Biochemist: The target is a plasmid stabilization system protein from Thermoanaerobacteraceae.

Target sequence: MKKTYKIEVSKKASKFILSQPKNQKERLLKAIYKLPEGEISPLKGYEPMQRIRVGDYRIIFEIDENQSLIRVLVIGNRGDIYKKI

Starting binder: HRKSAGERMIEAARIAAERLSLEEQLRVFENMLSGISAEDRGNEPEFIEALSILSDAIDEALRAQQ

Predicted complex (target, then binder):
Amino acid sequence: MKKTYKIEVSKKASKFILSQPKNQKERLLKAIYKLPEGEISPLKGYEPMQRIRVGDYRIIFEIDENQSLIRVLVIGNRGDIYKKI
Amino acid sequence: HRKSAGERMIEAARIAAERLSLEEQLRVFENMLSGISAEDRGNEPEFIEALSILSDAIDEALRAQQ
Repeated sequence: MKKTYKIEVSKKASKFILSQPKNQKERLLKAIYKLPEGEISPLKGYEPMQRIRVGDYRIIFEIDENQSLIRVLVIGNRGDIYKKI
Repeated sequence: HRKSAGERMIEAARIAAERLSLEEQLRVFENMLSGISAEDRGNEPEFIEALSILSDAIDEALRAQQ
């Protein structure tokens, strides 16, 4: 049986999405909808946080296996993402 | 005629865009993002459309507050 996750998105990440141009909003929403699919890597030094790359964007999330839940924590550009953790 | 889950999301977004305040629209946007099941892949286009409808309404409301 394939593992299925519920997805929650933080208020901070939601506000970031809303501030982006329309085409980038759609791109980010599509990437979130498909989690945990995508170009994912662990955040070194911040485990269990994971990072997905979406063009110049980075989405930081964590997986709570006990609840079968993915929490999207922050979204930012590659140069800014570590300021927001 | 029964509406799919995706059609219901779009209708809810349209109602929120027409009827709700900016503050309420922001909450609906956040709530639609939370609780997404990745298992329901058949709803991706409708999910994107619903959130786009709300996002457009929110953008317009923010511009009106200048």

Structural biologist: The structures and binding effects here are plausible, but all are computed rather than measured.

Biochemist: What happens with the binder swaps S34M and I36N?

Structural biologist: S34 touches target E8 and hydrogen-bonds to the V9 backbone, while loop residue I36 rests against target I7 and Y33. The pair gives a large predicted loss. M34 lacks that hydrogen bond, and N36 keeps a backbone bond to I7 but stops packing against it. A polar side chain probably covers I7 poorly, though either swap could be responsible.

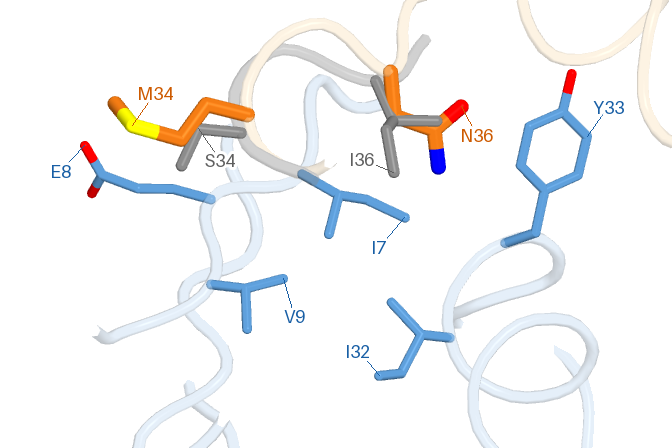
S34M and I36N near target I7, E8, V9 and Y33, with old side chains gray, new ones orange and target residues blue. Only one of the repeated predictions is pictured each time, with dashes for its possible hydrogen bonds; only those that persist from model to model count as bonds in the text.

Biochemist: What about L51F, in the binder's third helix?

Structural biologist: L51 lies against target L29. This is a predicted gain, so F51 enters the parent sequence. The ring also meets L29, and may cover that hydrophobic spot more fully. Elsewhere, binder L33 takes over from S34 in bonding to target V9, and binder R41 reaches target Y5 and I7.

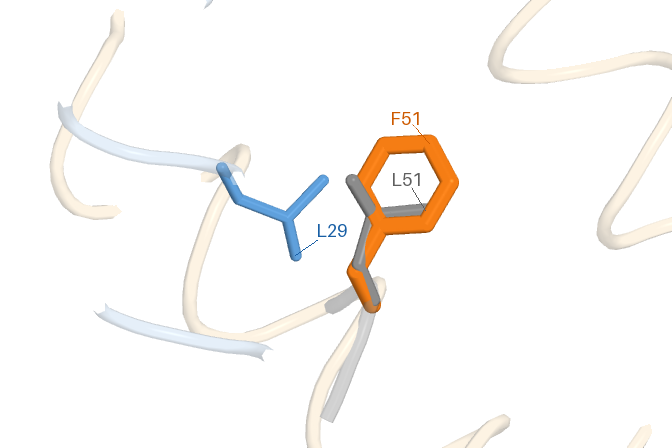
L51F beside target L29.

Biochemist: And R41Y with F47W?

Structural biologist: Loop residue R41 hydrogen-bonds to the target backbone at Y5, Y33 and L35 and leans on I7 and Y33. Binder F47 also touches Y33. The result is a predicted loss. W47 adds contact with target L29, but Y41 only grazes Y33. Tyrosine presumably cannot replace arginine's spread of hydrogen-bond donors.

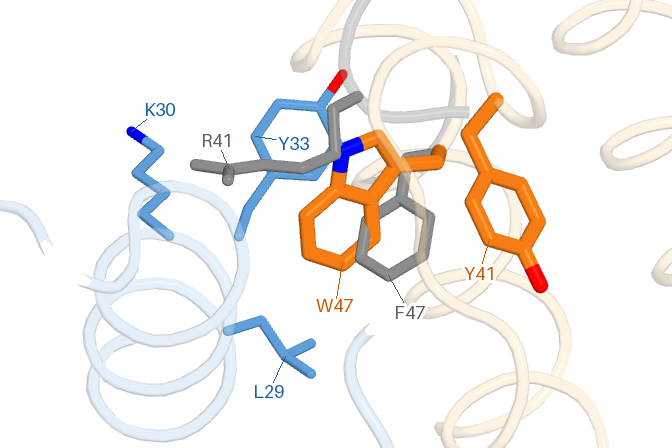
R41Y and F47W near target L29, K30 and Y33, with the old binder laid onto the new pose.

Biochemist: How do G35Q and I48K fare?

Structural biologist: G35, in the loop, brushes target I7, and I48, in the third helix, sits against target L29 and K30. They bring a large predicted loss. The binder cannot be placed reliably, so there are no new contacts to interpret. The loop may need glycine's flexibility, or the new lysine may be repelled by target K30.

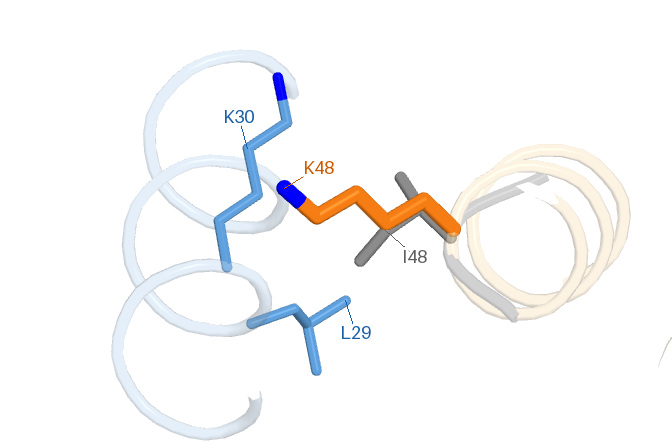
I48K near target L29 and K30, with the variant laid onto the earlier design's pose.

Biochemist: What do D40L and E44D do?

Structural biologist: Both old residues meet target Y33, D40 through a backbone hydrogen bond and E44 by packing. The predicted loss is large. Neither replacement holds a steady target contact, and binder I36 stops packing against target I7. The swaps may disturb how the loop leads into the third helix.

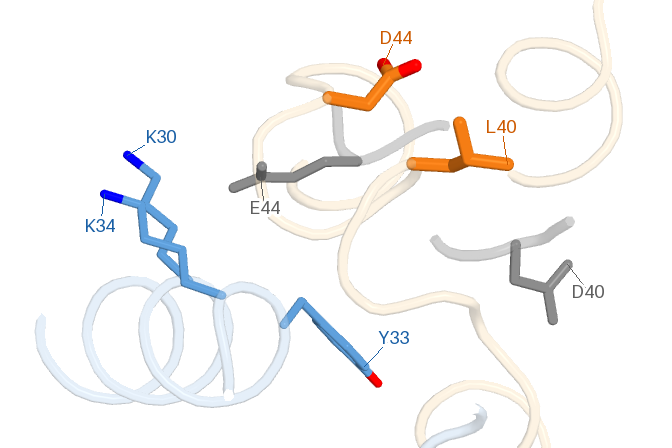
D40L and E44D near target K30, Y33 and K34.

Biochemist: And D40S alone?

Structural biologist: D40 again starts with its backbone bond to target Y33. This design shows a predicted loss. S40 keeps the bond, while binder L33 slips off target L29. The local contacts do not explain the outcome.

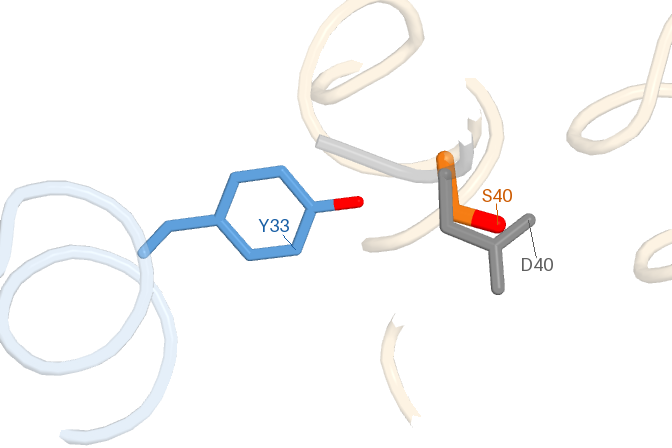
D40S beside target Y33.

Biochemist: What about D40V with I58W?

Structural biologist: D40 bonds to target Y33, and I58, late in the third helix, touches target L18. A large predicted loss follows. Both contacts survive, but binder L33 leaves target L29 and binder I48 leaves target K30. Branched valine may strain the loop, or bulky tryptophan may shift the helix.

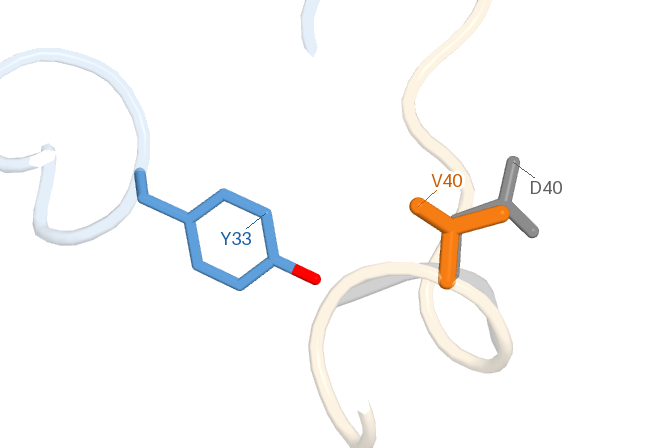
D40V beside target Y33.

Biochemist: How does the design with E30Q and I36Y compare?

Structural biologist: E30, in the second helix, skims target K11, S14 and K15, while I36 holds target I7 by packing and a backbone bond. It comes out as a large predicted loss. Q30 gains hydrogen bonds to target V9 and S14, but Y36 packs against target Y33 instead of I7, and binder R41 lets go of target Y5 and I7. As with I36N, uncovering I7 may be costly.

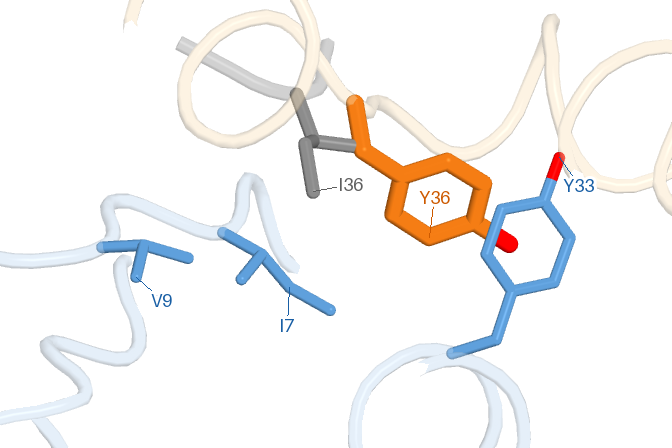
I36Y among target I7, V9 and Y33.

Biochemist: And L33I with E44V?

Structural biologist: Binder L33, in the second helix, nestles among target V9, S14 and L29 and pairs its backbone with V9. E44 rests on target Y33. Together the swaps cause a large predicted loss. V44 still touches Y33, but I33 gives up S14 and the backbone bond. Branching close to the backbone may suit these helical positions poorly.

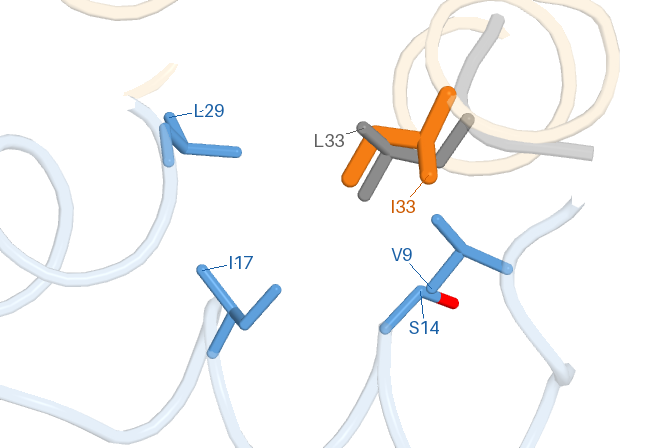
L33I among target V9, S14, I17 and L29.

Biochemist: What comes of E30K and S34K?

Structural biologist: Both old residues make only light contact, E30 around target K11, S14 and K15, and S34 along target I7 to V9. There is a predicted loss. The lysines also touch only lightly, and binder R41 loses its backbone bond to target Y33. Added positive charge is probably unwelcome beside this lysine-rich surface.

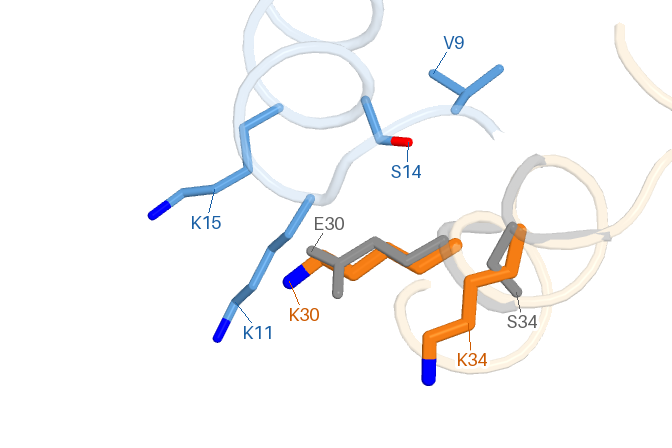
E30K and S34K near target V9, K11, S14 and K15.

Biochemist: What about S37T and A38P, in the loop?

Structural biologist: S37 grazes target K6, and A38 grazes target T4 and K6. The pair yields a predicted gain, and both join the parent sequence. T37 remains a light contact, but P38 settles against T4 and K6, and binder F47 picks up target L29. Proline may stiffen the loop in a useful shape, although its effect cannot be separated from threonine's.

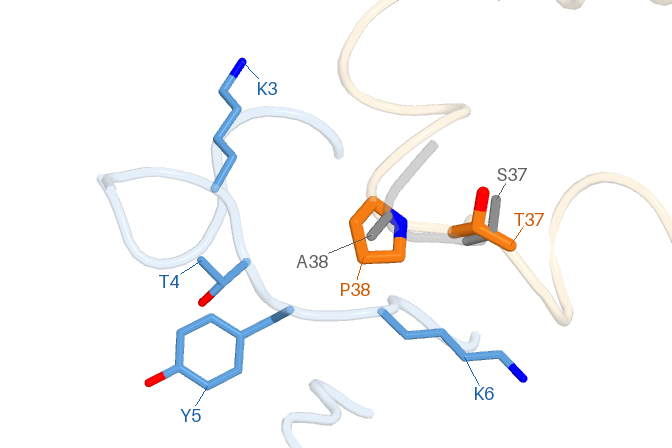
S37T and A38P beside target K3, T4, Y5 and K6.

Biochemist: And L62R?

Structural biologist: L62, near the end of the third helix, has no stable target contact. Predicted binding is essentially unchanged, so the parent sequence keeps leucine. R62 just brushes target L18, and is probably too peripheral to matter much.

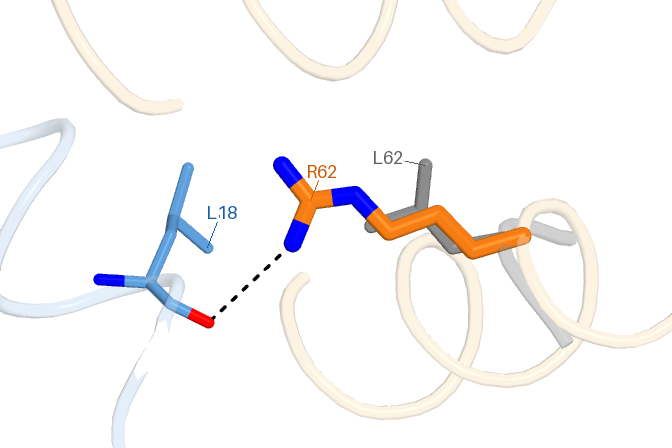
L62R near target L18.

Biochemist: How do E30Q and F51L fare?

Structural biologist: In the current parent sequence, E30 touches target K11, and F51 spans target I17, K25 and L29. The design registers a predicted loss. Q30 keeps K11, but L51 reaches only L29. That fits the earlier preference for the larger ring, though removing a negative charge near K11 may contribute.

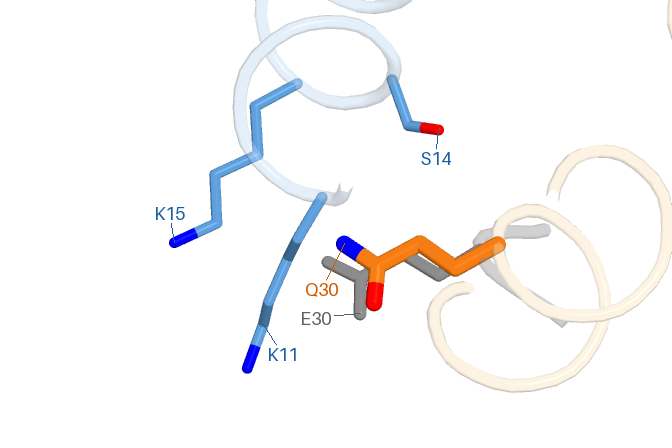
E30Q near target K11, S14 and K15.

Biochemist: What happens when D40S comes with P45E?

Structural biologist: D40 has its backbone bond to target Y33, while P45, early in the third helix, makes no lasting target contact. This gives a predicted gain, and both swaps are carried forward. Neither new residue steadily touches the target, but binder E30, T37 and P38 gain packing against target S14, K6 and Y5, respectively. D40S alone is a predicted loss in an earlier parent sequence, so the benefit may come from E45's charge or flexibility, or from serine suiting the altered loop.

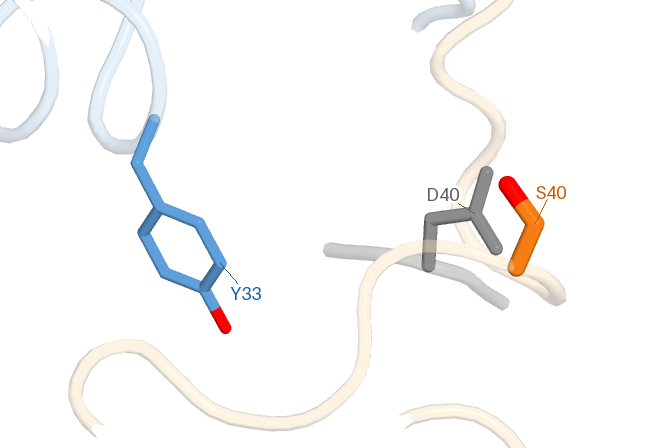
D40S near target Y33.

Biochemist: And E30L with R41L?

Structural biologist: E30 lies against target K11 and S14, while R41 bonds to the backbone of target Y5 and leans on Y33. The outcome is a large predicted loss. The leucines preserve the packing, but the Y5 bond disappears. Hydrophobic contact seemingly cannot replace arginine's hydrogen bonding, glutamate's charge, or both.

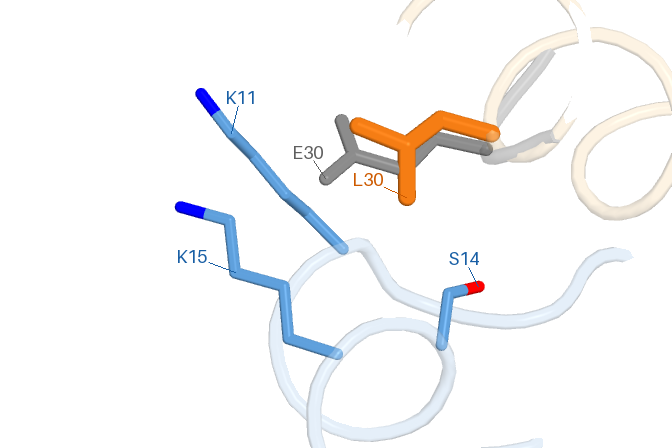
E30L near target K11, S14 and K15.

Biochemist: What does L33Y do?

Structural biologist: Binder L33 packs against target V9 and S14, with a backbone bond to V9. This single swap produces a large predicted loss. The tyrosine keeps those contacts and adds target I17 and L29, while binder P38 loses target K6. More contact need not mean a better fit: the ring may be too bulky, or its hydroxyl costly to bury.

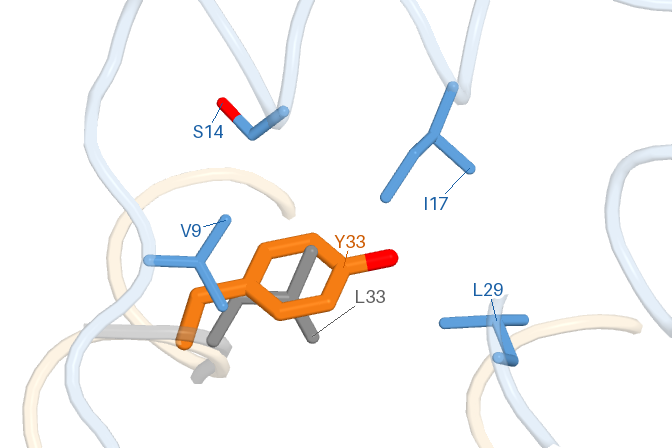
L33Y among target V9, S14, I17 and L29.

Biochemist: And L33Y together with S34N?

Structural biologist: Binder L33 starts against target V9 and S14, and S34 skims target I7 to V9. Here too the predicted loss is large. N34 stays a light contact, and the new tyrosine touches target V9 and L29 without S14 or the backbone bond. Asparagine apparently does nothing to accommodate the ring.

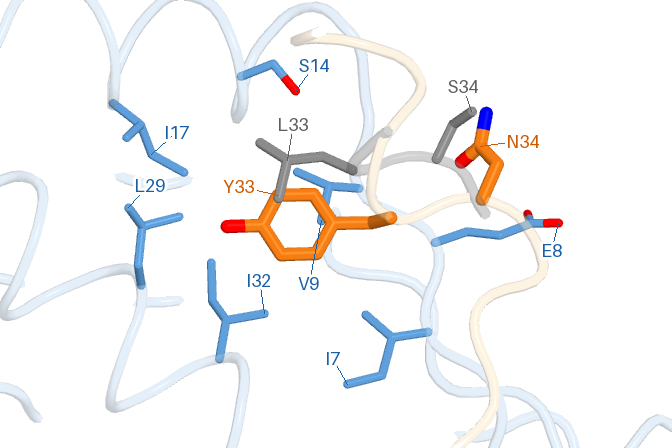
L33Y and S34N near target I7, E8, V9, S14 and L29.

Biochemist: Which design is best overall?

Structural biologist: The one carrying S37T, A38P, D40S, P45E and L51F. It shows a large predicted gain over the start, with a confidently modelled interface.

Its sequence is: HRKSAGERMIEAARIAAERLSLEEQLRVFENMLSGITPESRGNEEEFIEAFSILSDAIDEALRAQQ

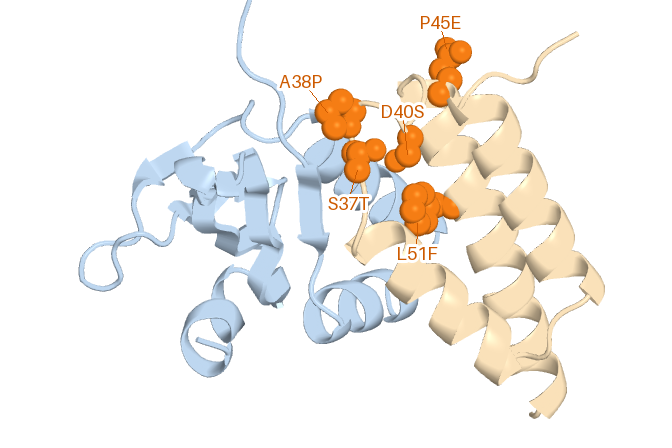
The whole final complex, with the target pale blue, the binder pale orange and side chains that differ from the start as orange spheres.

Biochemist: So what does this target want from a binder?

Structural biologist: The predictions favor a closely fitted hydrophobic center. Single swaps support phenylalanine at binder position 51, against target L29, and leucine at 33, against target V9 and S14. Binder F47 and I48 also cover L29, while binder F29 and I58 cover target L18.

In the loop, they favor I36 on target I7, T37 and P38 along target T4 to K6, and R41 bonding to the backbone of target Y5, though this evidence comes from paired swaps. Binder S40 is favored only alongside E45 in that remodelled loop. Around the edge, the models place acidic residues opposite lysines, with binder E30, E44, D56 and D59 meeting target K11, K34, K22 and K25, respectively.

The predictions argue against tyrosine at binder position 33 and, less directly, against isoleucine there, replacing I36 or R41, hydrophobic residues at 40, and lysines facing this already positive surface.